Designing a nanobody against a DUF465 protein

The target was a DUF465 domain-containing protein from Acidobacteriota, possibly a single domain of it: MMREPMVQEGFEISPRFRRSIEERIARLEEGADFDEAQLQFLTDQDHIRRQVRLVAVERAEALRMRLFLDRAGTRLPRPLIALDKKIS

The starting design was a 122-residue nanobody: QVQLVESGGGSVQAGGSLRLSCAASGSIFDIGHMGWYRQAPGKQRELVAAIRNSGTTMYADFVKGRFTISRDNAKNTVYLQMNSLKPEDTAVYYCKASVLKVSGSARYEDYWGQGTQVTVSS

Structure prediction before any mutation:
């Protein structure tokens, strides 16, 4: 598989936002897997063609979001309250 | 995280009907789809029917037309209405839910019920 070079200069996203994108990817991929499994039970050719396109669209969107995450750095939050034991 | 409780199994004569129920509790908003599988002694577990939260359904070829899967979103319960039962339908029926795991990597994992016996006599 050909690897695409990094397209954008570094940018950062929060860990919370990164997690939300990961969850959306997971939901898209779970849906695509379900829709693909349904193909084996379809008999109408127009329905099969529409289902194949649906699966491809869902997987392409998930891939686009994975590539976005690959380009994004993770902004590490600075501690709002350090573990300051009042000794230092 | 998600608990599945099956009910409705039992014994019936061929041609009869049963309705299986699978009630989900816990992190129910993390469920992607639910379904029914069955396993007869000495055989591999096989899909019977599945349903997404959207209501989209899928049926294995051998049960299409005789069984109907449905979902009551208010009760977080999935049903399998089984009509025109045959002795070949005798098996343990398992409820499965695909559930998003939010700790660690975000991914869907399968959760299974304990199973309910369906016995169809001639």
């Amino acid at each position: 598989m050909m690897r695409e070079p990094m397209v954008q200069e570094g940018f950062e996203i929060s860990p919370r936002f990164r997690r939300s994108i990961e969850e959306r990817i997971a939901r898209l991929e779970e849906g695509a897997d379900f829709d693909e499994a349904q193909l084996q039970f379809l008999t109408d050719q127009d329905h099969i063609r529409r289902q194949v396109r649906l699966v491809a669209v869902e997987r392409a969107e998930a891939l686009r979001m994975r590539l976005f995450l690959d380009r994004a750095g993770t902004r590490l939050p600075r501690p709002l309250i350090a573990l300051d034991k009042k000794i230092s | 995280q998600v608990q599945l409780v099956e009910s409705g199994g039992g014994s019936v004569q061929a041609g009869g009907s049963l309705r299986l129920s699978c009630a989900a509790s816990g992190s129910i908003f993390d469920i992607g789809h639910m379904g029914w599988y069955r396993q007869a002694p000495g055989k591999q577990r096989e899909l019977v029917a599945a349903i997404r939260n959207s209501g989209t359904t899928m049926y294995a070829d051998f049960v299409k037309g005789r069984f109907t899967i449905s979902r009551d979103n208010a009760k977080n319960t999935v049903y399998l209405q089984m009509n025109s039962l045959k002795p070949e339908d005798t098996a343990v029926y398992y409820c499965k839910a695909s559930v998003l795991k939010v700790s660690g990597s975000a991914r869907y994992e399968d959760y299974w019920g304990q199973g309910t016996q369906v016995t169809v006599s001639s």

Numbering is sequential along each chain, and all substitutions are in the binder. Every structure here was computed, and every effect on binding is a judgment drawn from a modelled interface, with nothing measured.

The nanobody lay along a helical stretch of the target. Its CDR3 loop covered the target's Arg19 to Glu30, its CDR1 met Glu30 and Phe34, and its CDR2 ran from Gly31 to Phe41, where the framework residues Leu47 and Asp61 also made contact. This design served as the first lead.

1. Histidine 33 to serine, glycine 104 to tyrosine and tyrosine 108 to isoleucine gave a far poorer predicted binder. His33 had hydrogen-bonded to the target's Glu30 and touched Phe34, Gly104's backbone had bonded to Arg19, and Tyr108 had covered Ala26, Arg27 and Glu30. The variant could not be placed reliably, and no single substitution could be blamed.

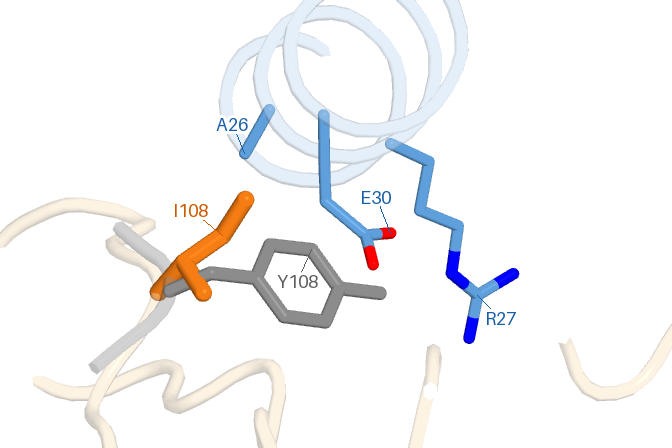
Tyrosine 108 to isoleucine by the target's Ala26, Arg27 and Glu30, with the old side chain gray, the new one orange and target residues blue. Only one of the repeated predictions is pictured each time, with dashes for its possible hydrogen bonds; a bond that most other predictions lack is treated as absent in the text.

2. With histidine 33 to glutamate and threonine 56 to glutamine, predicted affinity was far lower and the binding position uncertain. Thr56 in CDR2 had only grazed the target's Phe34 and Gln38. Glu33 would put a negative charge beside the target's Glu30, plausibly turning a hydrogen bond into repulsion.

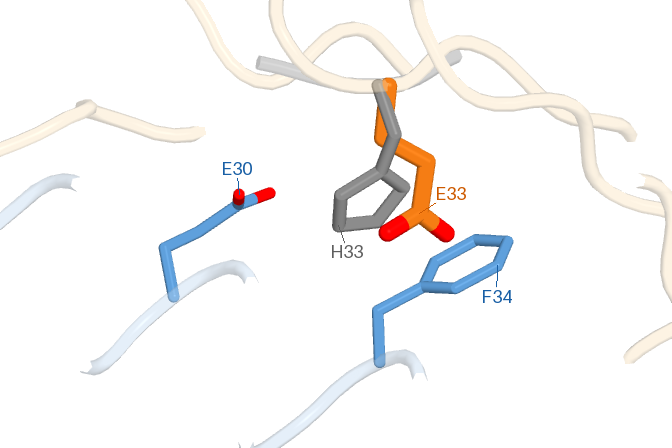
Histidine 33 to glutamate, overlaid on the earlier pose, with the target's Glu30 and Phe34.

3. Glycine 32 to lysine, arginine 52 to histidine and alanine 106 to glutamate made a much poorer predicted binder, with no dependable pose. Gly32 had skimmed the target's Glu30, while Arg52 had rested on Gly31 and Phe34 and formed a salt bridge with Asp35. Histidine is shorter and mostly uncharged, and Glu106 would face the acidic Glu22 and Glu23 that alanine had touched.

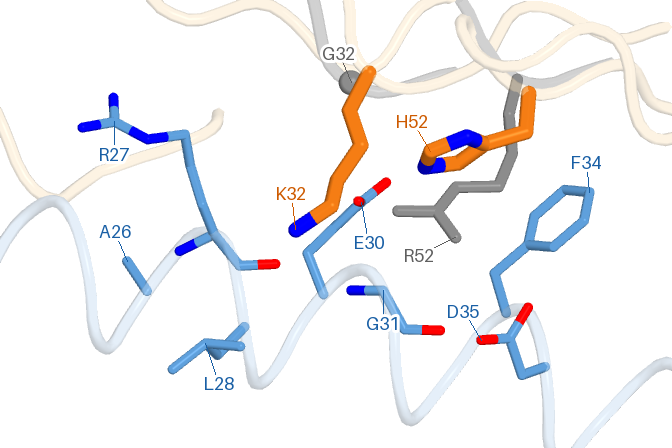
Arginine 52 to histidine and glycine 32 to lysine, overlaid on the earlier pose, near the target's Glu30, Gly31, Phe34 and Asp35.

4. Predicted affinity was lower after histidine 33 to arginine and valine 102 to threonine, and the placement was unclear. Arginine could in principle pair with the target's Glu30, but might fit poorly in the ring's place beside Phe34. Val102 had bound the target's Arg19 through its backbone, which threonine shares.

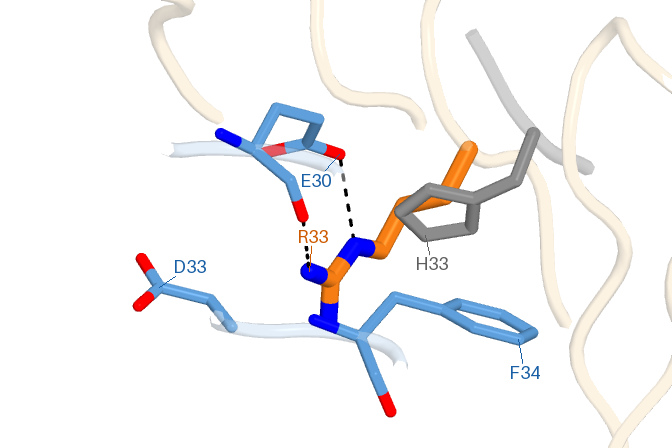
Histidine 33 to arginine near the target's Glu30, Asp33 and Phe34.

5. Histidine 33 to asparagine, glycine 104 to tyrosine and tyrosine 108 to valine left predicted affinity far lower. No trustworthy complex emerged. Asparagine can donate a hydrogen bond, but it and valine both lack the flat rings that had met the target around Glu30. Tyr104 may also have restricted the backbone near the target's Arg19.

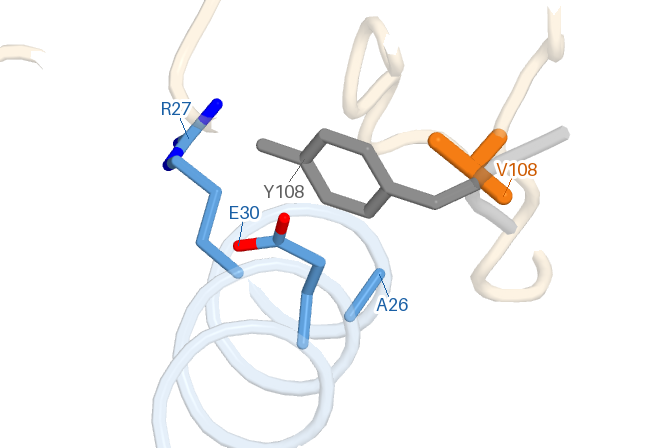
Tyrosine 108 to valine, overlaid on the earlier pose, with the target's Ala26, Arg27 and Glu30.

6. The design with histidine 33 to isoleucine, arginine 52 to serine and tyrosine 59 to valine was a far poorer predicted binder and had no settled pose. Tyr59 had only brushed the target's Phe41. The likelier costs were that isoleucine's side chain cannot hydrogen-bond to Glu30 and that serine offers little surface to Phe34.

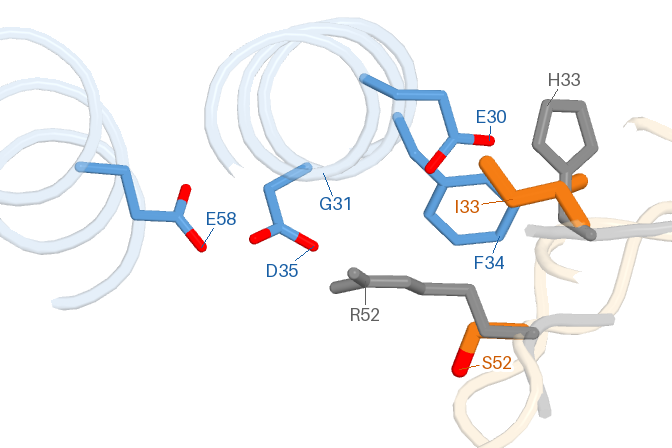
Histidine 33 to isoleucine and arginine 52 to serine, overlaid on the earlier pose, near the target's Glu30, Phe34 and Asp35.

7. Arginine 52 to leucine, made alone, gave far lower predicted affinity. A clear pose was lost, showing that this CDR2 position mattered by itself. Leucine is hydrophobic enough for the target's Phe34, so arginine's length, charge or flat guanidinium tip probably supplied something more.

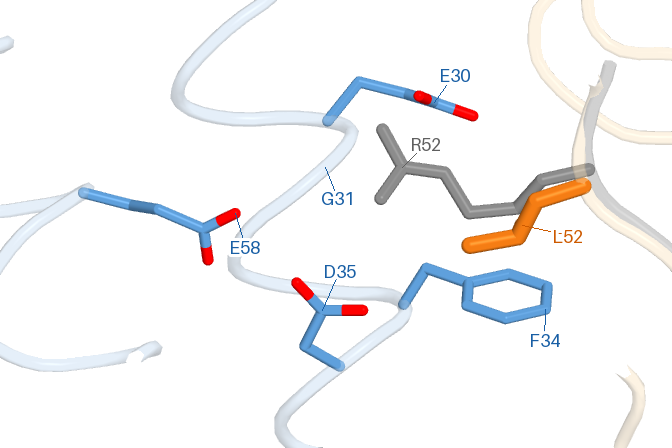
Arginine 52 to leucine, overlaid on the earlier pose, near the target's Gly31, Phe34 and Asp35.

8. Serine 98 to proline, glycine 104 to leucine and tyrosine 108 to lysine produced a poorer predicted binder whose position was unresolved. Proline removed the hydroxyl of Ser98, which had hydrogen-bonded to the target's Glu30. Leucine may have constrained CDR3, and lysine would bring a positive charge near the target's Arg27.

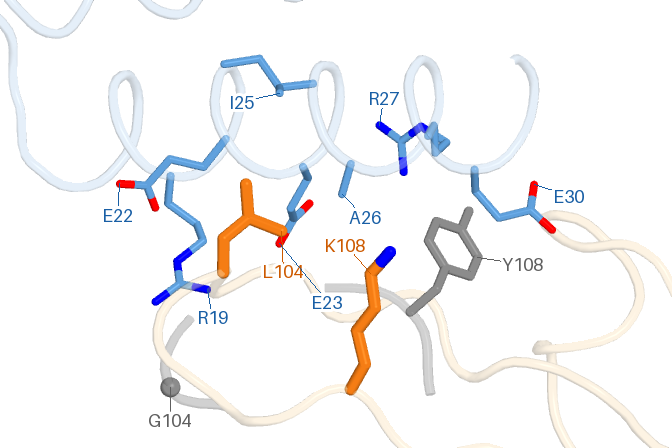
Tyrosine 108 to lysine and glycine 104 to leucine, with target residues including Arg19, Glu22, Arg27 and Glu30.

9. After glycine 32 to isoleucine, glycine 104 to alanine and alanine 106 to glycine, predicted affinity was much lower and docking unreliable. Gly106 lacked the methyl group that had sat against the target's Glu22 and Glu23. The other substitutions added side chains where the loops may have needed glycine's freedom.

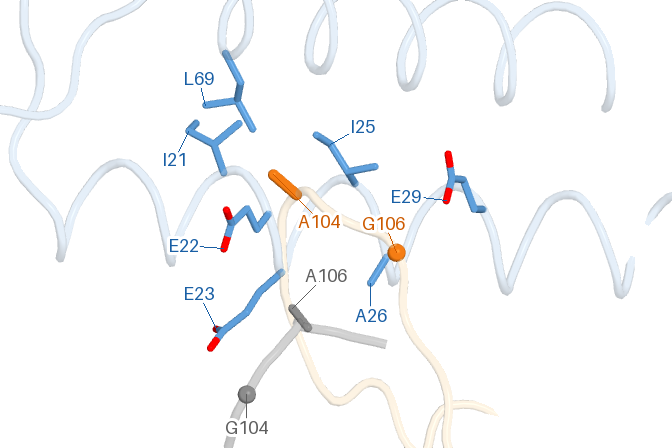
Alanine 106 to glycine and glycine 104 to alanine, overlaid on the earlier pose, near the target's Glu22, Glu23 and Ala26.

10. Threonine 57 to alanine made a better predicted binder, which became the current lead. The backbone hydrogen bond from this CDR2 position to the target's Gln38 faded to a light touch, and the binder's Asp61 left Phe41. Meanwhile, His33 gained a backbone hydrogen bond to the target's Glu30. A small reseating may explain the gain, though the local contacts did not.

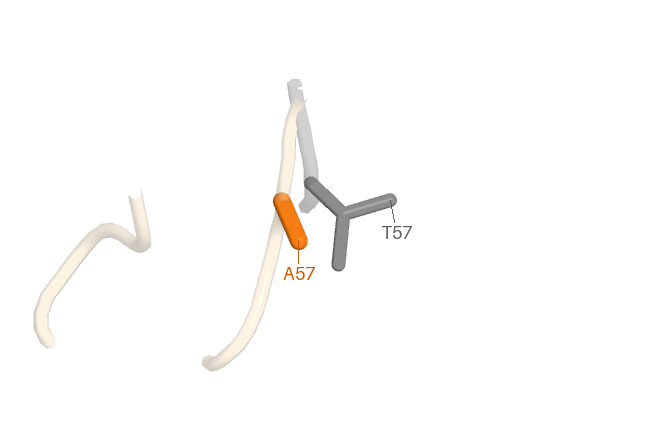
Threonine 57 to alanine, with no target residue close enough to draw.

11. Histidine 33 to lysine, threonine 56 to asparagine and tyrosine 108 to asparagine gave a far poorer predicted binder than the current lead, with no secure placement. Thr56 had been marginal to the interface, but both rings beside the target's Glu30 were gone. Lysine's complementary charge was not enough in this combination.

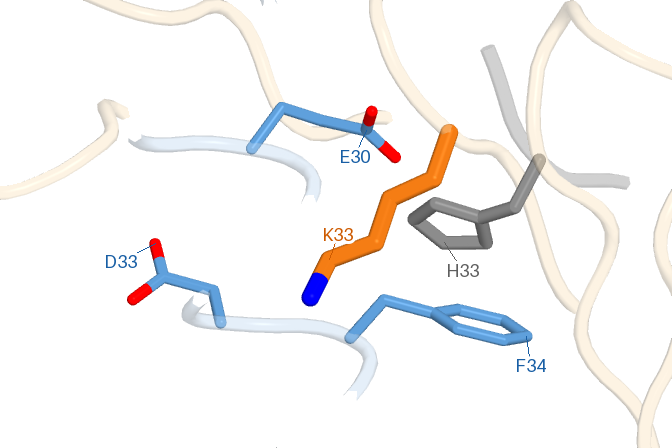
Histidine 33 to lysine near the target's Glu30, Asp33 and Phe34.

12. Predicted affinity was far lower with glycine 32 to serine, arginine 52 to lysine and glycine 104 to alanine. The pose again became uncertain. Lysine kept the charge that had paired with the target's Asp35 but offered no flat group to Phe34. Losing either loop glycine could equally have been responsible.

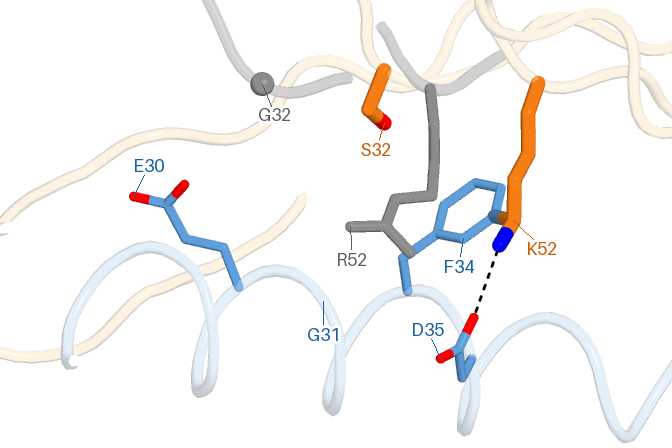
Arginine 52 to lysine and glycine 32 to serine near the target's Glu30, Gly31, Phe34 and Asp35.

13. Methionine 58 to phenylalanine with tyrosine 59 to aspartate gave higher predicted affinity, and both were carried forward. Like methionine, Phe58 lay against the target's Phe34, Ala37, Gln38 and Phe41, where a rigid ring plausibly suited the aromatic surroundings. Asp59 stayed peripheral, although the two effects were not separated. His33 now pressed against the target's Glu30, and Arg52 and Tyr108 gained hydrogen bonds to the Gly31 backbone and Arg27, respectively. Gly104 lost Arg19, and Ala106 lost Glu23.

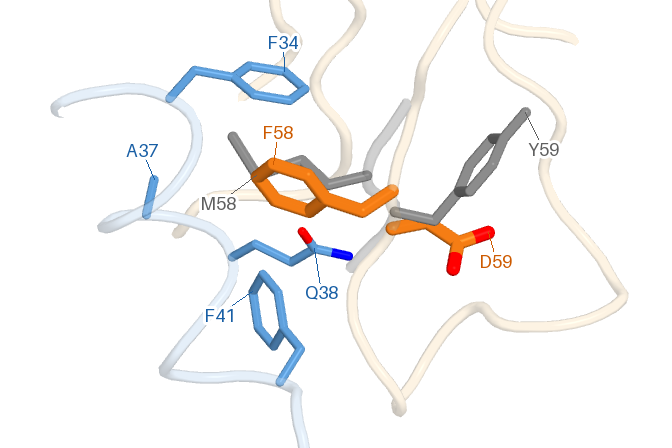
Methionine 58 to phenylalanine and tyrosine 59 to aspartate with the target's Phe34, Ala37, Gln38 and Phe41.

14. Serine 54 to aspartate with tyrosine 108 to phenylalanine left predicted affinity about the same, so the current lead stood. Neither residue at 54 steadily touched the target. Phe108 still covered the target's Ala26, Arg27 and Glu30 without the hydrogen bond to Arg27, suggesting that the ring mattered more than the hydroxyl. Arg52 also lost its bond to Gly31.

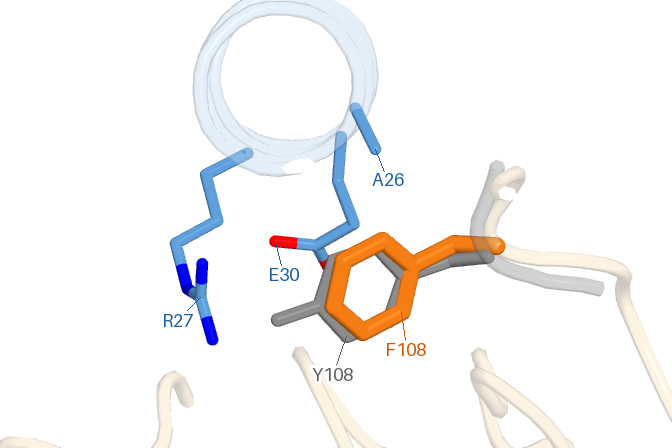
Tyrosine 108 to phenylalanine with the target's Ala26, Arg27 and Glu30.

15. Glycine 32 to proline alone made a far poorer predicted binder, which could not be positioned with confidence. Since glycine had scarcely touched the target's Glu30, lost contact explained little. Glycine may instead have allowed a CDR1 shape that positioned His33, consistent with the earlier designs that replaced it.

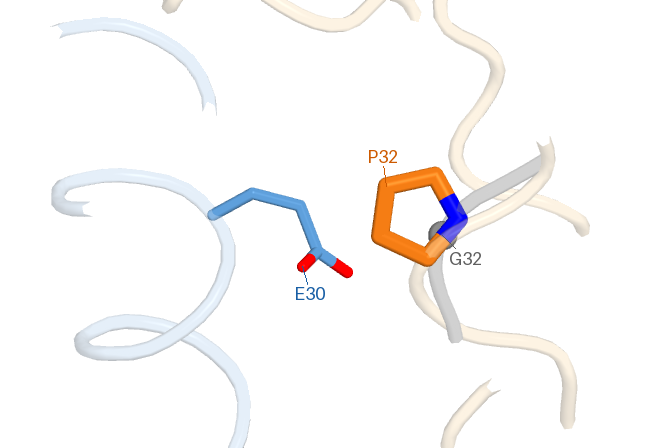
Glycine 32 to proline, overlaid on the earlier pose, beside the target's Glu30.

16. Phenylalanine 29 to glycine, asparagine 53 to aspartate and tyrosine 108 to phenylalanine yielded a better predicted binder, and it became the current lead. Phe29 in CDR1 had grazed the target's Glu23 and Arg27, whereas Gly29 and Asp53 made no steady contact. Phe108 kept tyrosine's packing without its hydrogen bond. The backbones of Val102 and Gly104 bonded to the target's Arg19 again, and Asp61 returned to Phe41. Arg52 lost its Gly31 bond and Asp35 salt bridge, so that ion pair seemed dispensable here. No substitution could be credited individually.

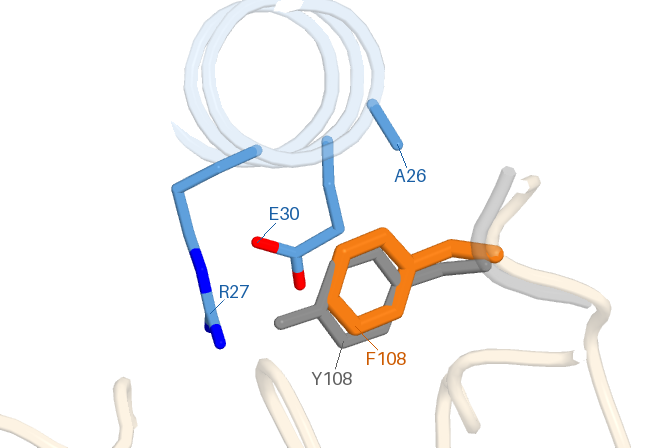
Tyrosine 108 to phenylalanine against the target's Ala26, Arg27 and Glu30.

17. With threonine 56 to isoleucine, valine 102 to leucine and serine 103 to aspartate, predicted affinity was lower. Ile56 grazed the target's Phe34 as threonine had, and position 103 remained without a steady partner. Leu102 lacked valine's backbone hydrogen bond to the target's Arg19, perhaps because the CDR3 tip had shifted.

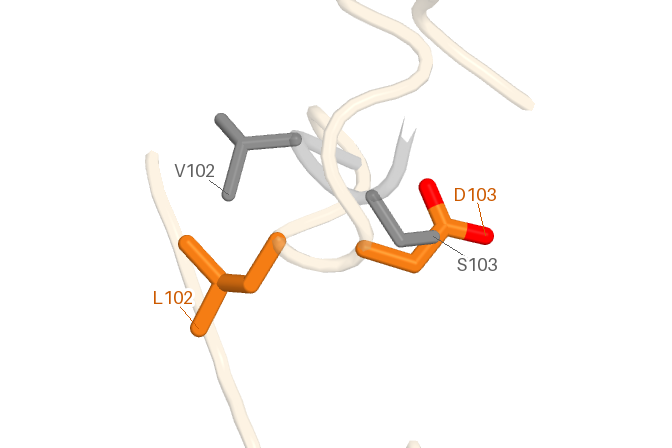
Valine 102 to leucine and serine 103 to aspartate, with the old binder laid onto the new pose and no target residue close enough to draw.

18. Serine 105 to glutamate and phenylalanine 108 to isoleucine gave a much poorer predicted binder with an ill-defined pose. Ser105 had lightly touched the target's Arg19 and Glu22, so glutamate could meet either attraction or repulsion. Isoleucine kept hydrophobicity at 108 but probably could not cover Ala26, Arg27 and Glu30 as a ring did.

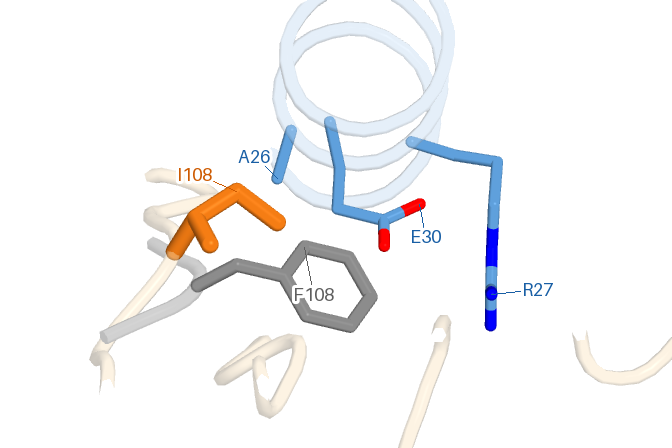
Phenylalanine 108 to isoleucine, overlaid on the earlier pose, with the target's Ala26, Arg27 and Glu30.

19. For arginine 52 to asparagine with alanine 106 to proline, predicted affinity was far lower. The nanobody sat differently: Asn52 abandoned the target's Phe34, hydrogen-bonding to the backbone of Arg59 and touching Leu63. Pro106 kept the target's Glu22 and Glu23 and added Ala26, but these contacts belonged to a less favored arrangement.

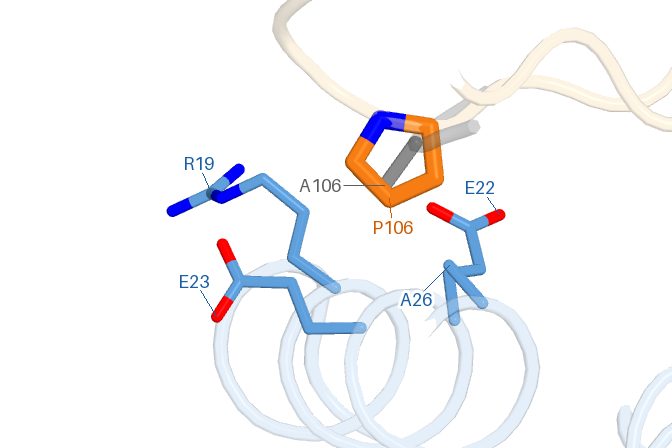
Alanine 106 to proline near the target's Arg19, Glu22, Glu23 and Ala26.

Design 16 was the best overall. It carried Gly29, Asp53, Ala57, Phe58, Asp59 and Phe108 and was a far better predicted binder than the start, although confidence in its interface was moderate. In this complex the binder's Asp30 also formed a salt bridge with the target's Arg27.

Final design: QVQLVESGGGSVQAGGSLRLSCAASGSIGDIGHMGWYRQAPGKQRELVAAIRDSGTAFDADFVKGRFTISRDNAKNTVYLQMNSLKPEDTAVYYCKASVLKVSGSARFEDYWGQGTQVTVSS

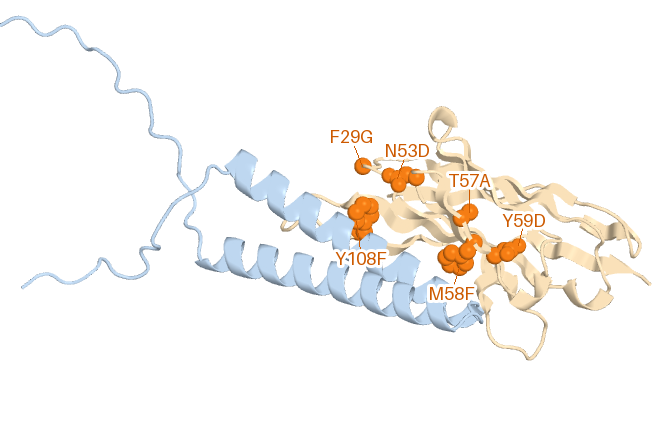
The whole final complex, with the target pale blue, the binder pale orange and side chains that differ from the start as orange spheres.

The predictions favored flat side chains laid along the target's helical face. In the binder, that meant phenylalanine at 58 between the target's Phe34 and Phe41, phenylalanine or tyrosine at 108 over Ala26, Arg27 and Glu30, and histidine at 33 to hydrogen-bond with Glu30 while touching Phe34. They favored arginine at 52 against Phe34, even without its salt bridge, and alanine over threonine at 57. Glycine at 32 and 104, valine at 102 and alanine at 106 were best kept, probably to preserve the loop shapes and the backbone bonds to the target's Arg19.

The predictions argued against replacing His33 or Arg52, even with a positively charged residue, removing the ring at 108, or adding side chains at those two glycines. Among these cautions, only leucine at 52 and proline at 32 were tested alone, so the rest remain inferences from combined substitutions.